Engineer: The binder covers a patch of loops and a short helix on a DUF2635 domain-containing protein from Alphaproteobacteria.

The target sequence is: MTRLYVKPAEGRTLRDPERGYEAVLPSGKHVPRTNYWLRRIKHGDAIEAKPPKPEKPAKATSAKKED

The starting binder is: QSLVERFARRNRREIREMVRALSRETGVSPRIIRRAVIHGLLAARLMRMGMGLSPRTVRIAEMAARILNENPRLAEAYARQVRRIEARRARRRQ

Modelled complex:
């Protein structure tokens, strides 16, 4: 388990040092399992979440090409 | 000399340029900006060198994050400045 999926906790700002300290969007993102990120969870700035699952290959989506 | 002080000395020009630009854009104290810039740039370099699990790297990264969280306008400007620098470097490496 070398990666985490994190979201900012409510009312908190979560920043990524490797991305210019850009704020993590509420939808979350994958981050490395480092002491920096684990401490964000421990201190209540971040919550660990399950990543959104990719949608199945969308045959229904391709049906929209008729336009 | 500490790692932070050596980094600041070796990268004096880049740090000065960023501090001046960010100070004009945000109005935040140059002293506060300098601390954020030094720690932020150093943390990113150490992480690129594979030292992201080091306790020292984490402490440096957390110092920058604290300052930027306390100064949201600075944080926005800082992120834009880093993106501009990274884009310029990417163009040069072609």
């Amino acid at each position: 388990m070398t990666r985490l999926y994190v979201k900012p906790a409510e009312g908190r700002t979560l920043r990524d040092p490797e991305r210019g300290y850009e704020a993590v969007l509420p939808s979350g993102k994958h981050v490395p399992r480092t002491n920096y990120w684990l401490r964000r969870i421990k201190h209540g700035d971040a919550i660990e979440a399950k990543p959104p699952k990719p949608e199945k290959p969308a045959k229904a989506t391709s049906a929209k090409k008729e336009d | 000399q500490s790692l932070v002080e050596r980094f600041a000395r070796r990268n004096r020009r880049e740090i000065r340029e960023m501090v001046r630009a960010l100070s004009r854009e945000t109005g935040v104290s140059p002293r506060i900006i300098r601390r954020a810039v030094i720690h932020g740039l150093l943390a990113a370099r150490l992480m690129r060198m594979g030292m992201g699990l080091s306790p020292r790297t984490v402490r440096i990264a957390e110092m920058a994050a604290r300052i930027l969280n306390e100064n949201p306008r600075l944080a926005e400007a800082y992120a834009r400045q880093v993106r501009r620098i990274e884009a310029r470097r990417a163009r040069r490496r072609q």

What does that surface offer?

Analyst: The target's loops present Arg15, Pro17, Glu18, Gly20, Tyr21 and Glu22, and its helix adds Asn35, Tyr36, Arg39 and Arg40, so charged groups surround two aromatic rings. The binder meets them with helices 2, 3 and 4 and one loop. All structures and binding changes here are computed predictions, not experimental observations.

Engineer: The first step is L68W, in the binder's helix 3. What happens?

Analyst: The predicted effect is neutral. Leucine lies against the target's Tyr21, and tryptophan does the same, so the larger ring finds no new partner. Elsewhere, the binder's Arg48 gains a hydrogen bond to the backbone of target Glu18, while binder Ala61 loses contact with target Pro17. The starting design remains the running best.

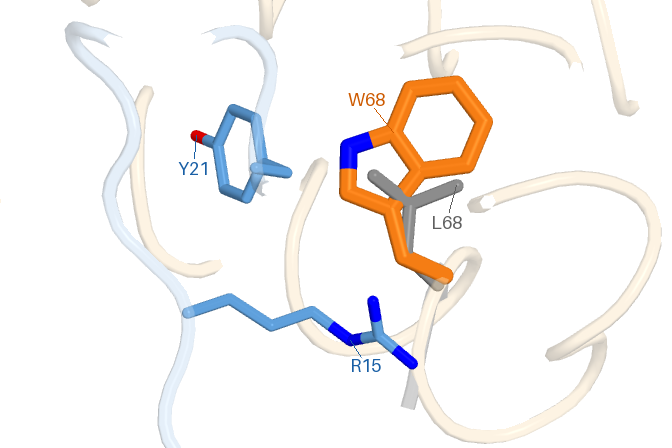
L68W beside target Arg15 and Tyr21, with the old side chain in gray, the new one in orange and target residues in blue. In every panel, a dashed line is a polar contact in that particular model; the text goes by what most predictions agree on, which may be fewer bonds.

Engineer: What about G40D, in helix 2?

Analyst: It is computed to be strongly unfavorable. The binder's Gly40 only grazes the target's Tyr21, and with aspartate there the model cannot place the binder with confidence. A charged side chain may not fit where glycine had none, but there is no reliable structure to confirm that. Glycine stays.

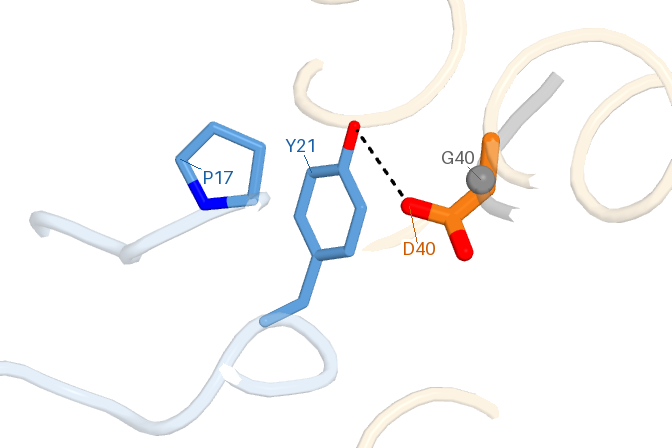
G40D with target Pro17 and Tyr21.

Engineer: And A43E, a turn further along that helix?

Analyst: The predicted effect is large and positive, making this the running best. Glutamate, like alanine, makes only marginal contact with the target's Tyr21. The differences lie elsewhere: binder Leu53 moves from target Thr34 to Pro17, Glu18 and Tyr36, and the backbone of binder Ala61 loses its hydrogen bond to target Tyr21. The binder may settle differently, but the glutamate's own contacts don't explain the gain.

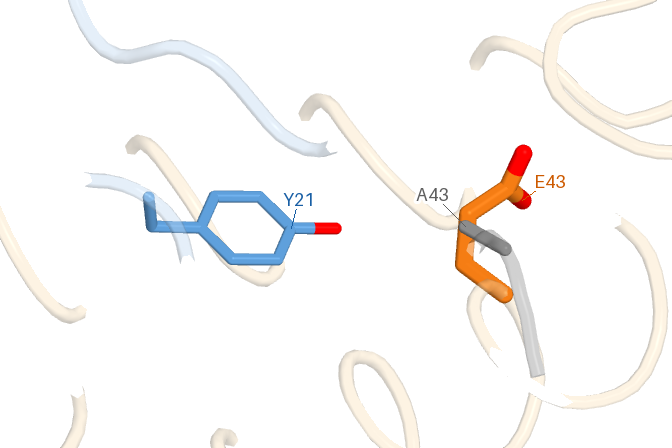
A43E with target Tyr21.

Engineer: How does A79P, in helix 4, compare with that design?

Analyst: It is computed to be unfavorable by a wide margin and is dropped. Both residues just brush the target's Gly20, but binder Leu53 leaves target Pro17, Glu18 and Tyr36 and returns to Thr34. Proline lacks the backbone hydrogen that a helix uses for bonding, so it may distort helix 4 and shift the binder.

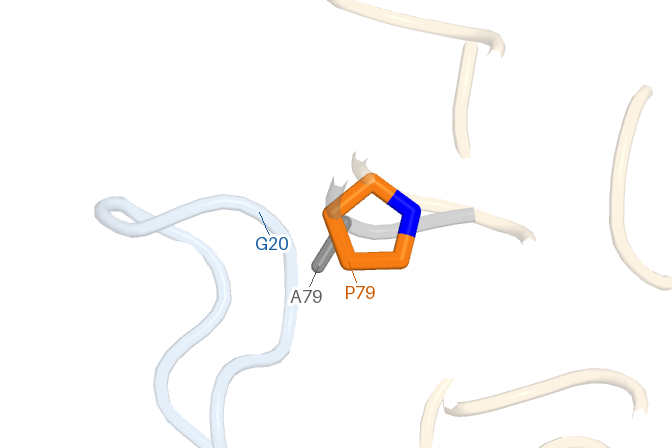
A79P with target Gly20.

Engineer: What does L53S do, in the loop between helices 2 and 3?

Analyst: Its predicted effect is positive, and it joins Glu43 in the running best. Leucine's packing against the target's Pro17, Glu18 and Tyr36 gives way to a faint contact between serine and target Asn35. Binder Pro55 also loses contact with target Asn35, and binder Val58 with target Arg39. Those losses don't account for an improvement, though a small polar residue may suit the loop better.

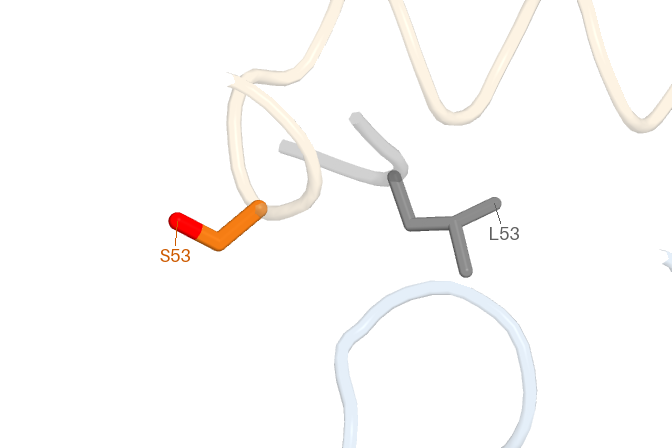
L53S, with the old binder laid onto the new pose and no target residue near enough to draw.

Engineer: With that serine in place, how does A79P fare?

Analyst: The mutation is again computed to be unfavorable, though less severely. Proline grazes the target's Arg19 as well as Gly20, while binder Val82, one turn along, loses its packing on that glycine. This also fits a disturbed helix 4, and alanine is retained.

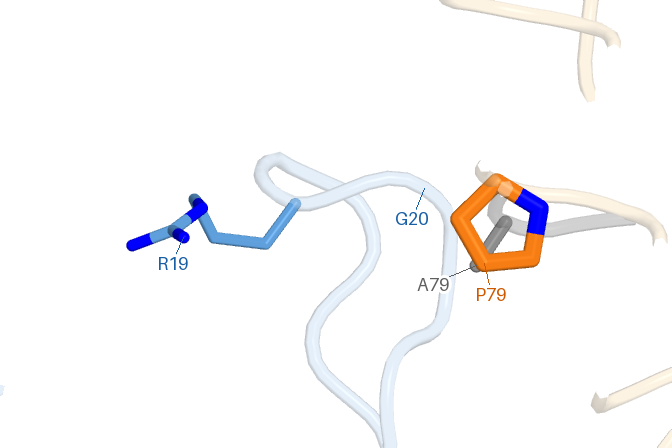
A79P with target Arg19 and Gly20.

Engineer: Next is A65E, in helix 3.

Analyst: The predicted effect is strongly negative. Glutamate keeps alanine's contact with the target's Tyr21 and adds a hydrogen bond to target Tyr36. However, binder Glu62 stops packing against target Tyr36 and Arg39, and binder Asn69 loses its bond to the backbone of target Thr13. A long, charged side chain probably crowds this spot and costs more than its new bond returns. Alanine stays.

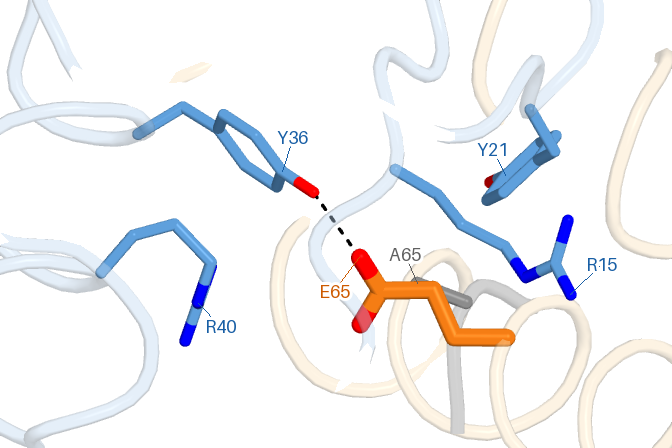
A65E with target Arg15, Tyr21, Tyr36 and Arg40.

Engineer: What about N69D+A79P, in helices 3 and 4?

Analyst: The pair is computed to be highly unfavorable and is not kept. The binder's Asn69 touches and hydrogen-bonds to both the target's Arg15 and its Thr13, the latter through the backbone. Aspartate forms a salt bridge with Arg15 and still touches Thr13, but loses that backbone bond. Proline now rests on target Gly20, binder Ala61 gains contact with target Tyr21, and binder Ala65 and Leu68 reach target Arg15. Proline alone is already a predicted setback, and aspartate does not rescue it.

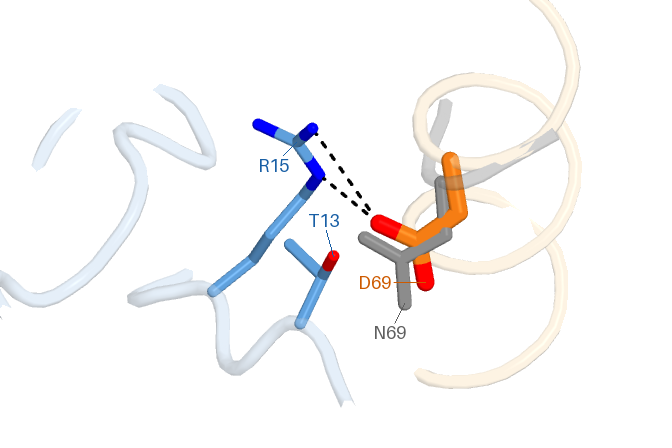
N69D with target Thr13 and Arg15.

Engineer: How about A79E?

Analyst: Here the predicted effect is large and negative. Alanine scarcely touches the target's Gly20, whereas glutamate lies against target Glu22, where like charges could repel. Proline and glutamate may fail for different reasons, but neither matches the small, neutral, helix-friendly alanine, which stays.

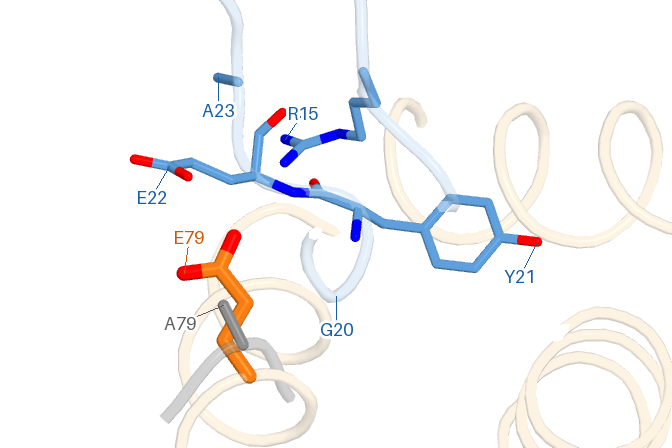
A79E with target Arg15, Gly20, Tyr21, Glu22 and Ala23.

Engineer: Does V37A, in helix 2, change anything?

Analyst: It is computed to be about neutral. Neither valine nor alanine makes a lasting contact with the target. Binder Glu62 loses its packing on target Arg39, apparently at little cost. The running best keeps valine.

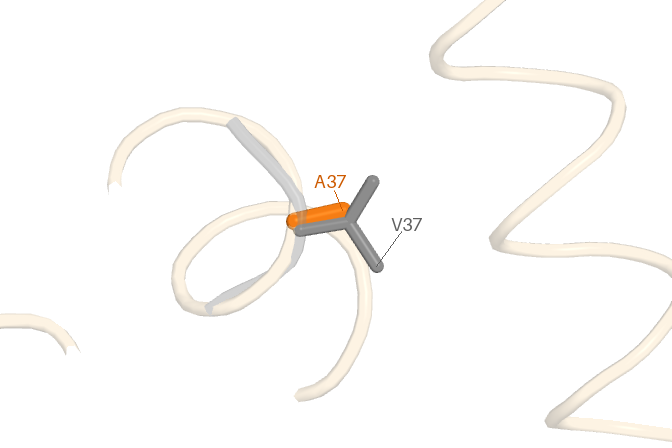
V37A, with no target residue close enough to draw.

Engineer: And E17R, a charge reversal in the binder's helix 1?

Analyst: The predicted effect is negligible. Neither side chain holds on to the target, which probably explains why the sign of the charge matters so little. The mutation is not carried forward.

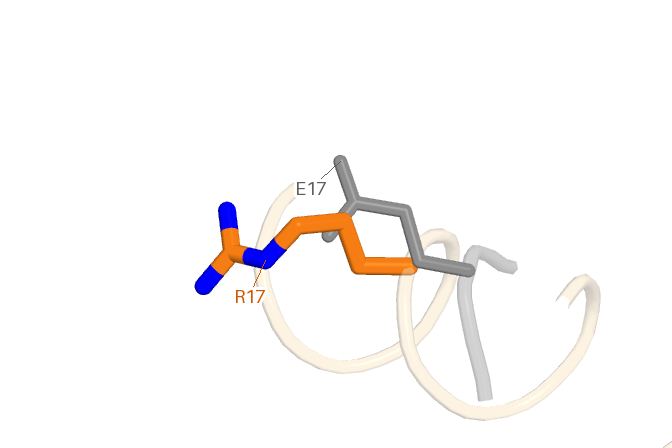
E17R, with no target residue within drawing range.

Engineer: What comes of Y78W, in helix 4?

Analyst: That mutation is computed to be unfavorable. The binder's tyrosine lies across both Gly20 and Tyr21 of the target, while tryptophan keeps only Tyr21. The bulkier ring seems to follow the shape of this loop less well, so tyrosine remains.

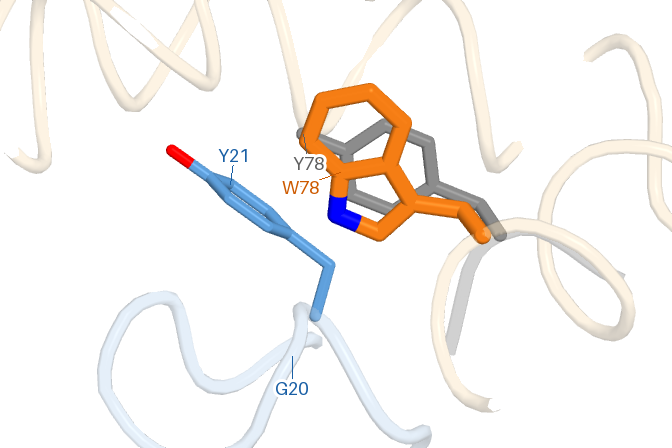
Y78W with target Gly20 and Tyr21.

Engineer: The next step is E43A+N69D, in helices 2 and 3.

Analyst: Together their predicted effect is positive, and this becomes the running best, with Ser53 retained. By this stage the binder's Glu43 hydrogen-bonds to target Tyr21 but sits near the like charge of target Glu18. Alanine gives up the bond and removes the possible repulsion. At binder position 69, aspartate trades asparagine's contacts with target Thr13 and Arg15 for a salt bridge to Arg15.

Elsewhere, binder Met47 gains packing on target Pro17 and Tyr36, and binder Arg48 bonds to the backbone of target Glu18. Binder Ala61 loses target Pro17, and binder Glu62 loses packing on target Tyr36 and Arg39. Better charge matching is a plausible reason, but neither mutation is tested alone here, so neither can take the credit.

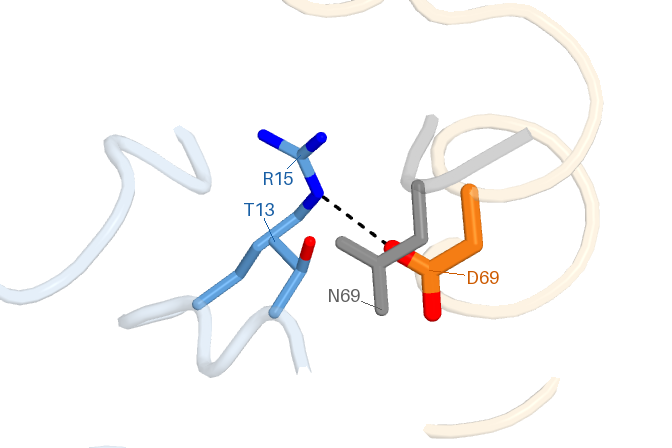
N69D with target Thr13 and Arg15.

Engineer: What about R48H, in helix 2?

Analyst: It is computed to make little difference. Arginine touches the target's Glu18 and hydrogen-bonds to its backbone, while the shorter histidine keeps only the packing. That bond therefore seems dispensable, though the running best keeps arginine.

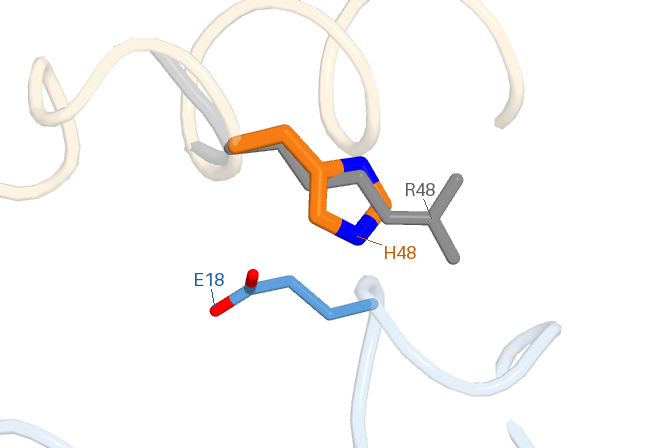
R48H with target Glu18.

Engineer: How does S53Y do, back in the loop?

Analyst: The predicted effect is negative. In the running best, binder Ser53 nestles against target Asn35, with hydrogen bonds involving the backbone of each. Tyrosine keeps a bond from its own backbone to Asn35, lies on target Arg33 and Thr34, and bonds to the Arg33 backbone. Binder Gly52 switches its backbone bond from target Tyr36 to Asn35, binder Val58 loses target Arg39, and binder Glu62 regains target Tyr36. Since serine also outperforms leucine, bulk here may keep the loop from seating well. Serine stays.

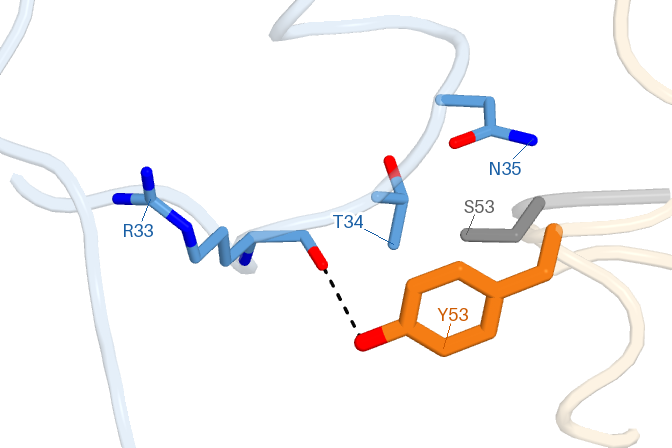
S53Y with target Arg33, Thr34 and Asn35.

Engineer: And V82I, in helix 4?

Analyst: This is computed to be neutral. Both branched side chains rest on the target's Gly20, and isoleucine's extra carbon reaches nothing new. Valine is kept.

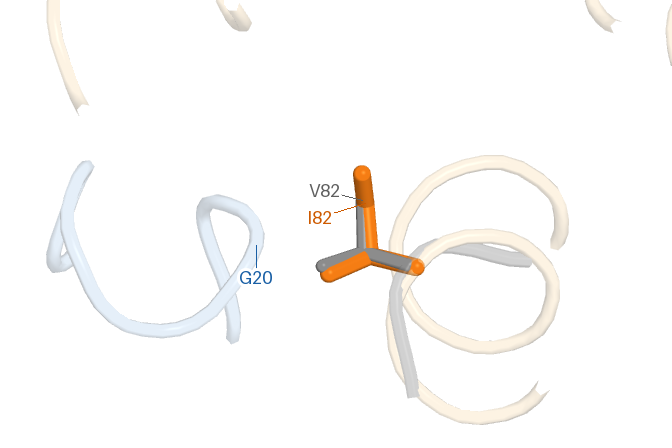
V82I with target Gly20.

Engineer: What does L68F do, in helix 3?

Analyst: The predicted effect is essentially nil, so leucine remains. Phenylalanine sits against the target's Tyr21 just as leucine and tryptophan do. Hydrophobic contact seems sufficient here, with no reward for an aromatic ring.

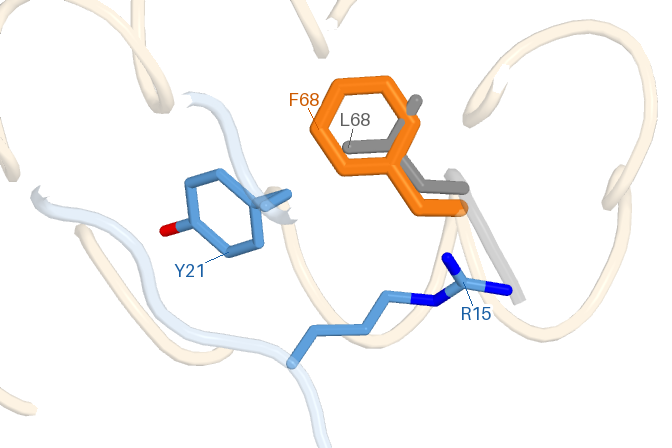
L68F with target Arg15 and Tyr21.

Engineer: Which design comes out best overall?

Analyst: The one carrying L53S+N69D, with position 43 back at its original alanine. It is predicted to bind far better than the start, and its interface is modelled with confidence.

Its sequence is: QSLVERFARRNRREIREMVRALSRETGVSPRIIRRAVIHGLLAARLMRMGMGSSPRTVRIAEMAARILDENPRLAEAYARQVRRIEARRARRRQ

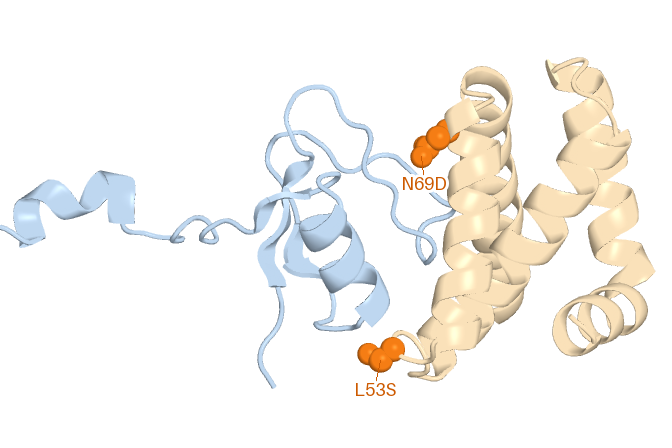
The whole final complex, with the target in pale blue, the binder in pale orange and the side chains that differ from the start as orange spheres.

Engineer: So what does this target want from a binder?

Analyst: The predictions favor a close, largely nonpolar fit around the target's Gly20 and Tyr21. Binder Ala64, Ala65, Leu68 and Tyr78 surround the ring, the backbone of binder Ala61 hydrogen-bonds to it, and binder Tyr78 and Val82 cover the glycine. Position 78 prefers tyrosine to tryptophan, while 68 and 82 accept the larger hydrophobic residues tried, without gain. Binder Met47, Val58 and Ala61 cover target Tyr36, with Met47 also reaching Pro17 and Glu18.

The favored loop has small residues, binder Gly52 and Ser53, which hydrogen-bond to target Tyr36 and Asn35 respectively. Opposite charges complete the modelled interface: binder Glu62 with target Arg39 and Arg40, binder Asp69 with target Arg15, and binder Arg83 with target Glu22. Not all of these are tested individually, and the value of glutamate at binder position 43 appears to depend on the rest of the design.

The predictions weigh against acidic side chains at binder positions 40, 65 and 79, proline at 79, and bulk at 53, even where such changes add a contact or a hydrogen bond.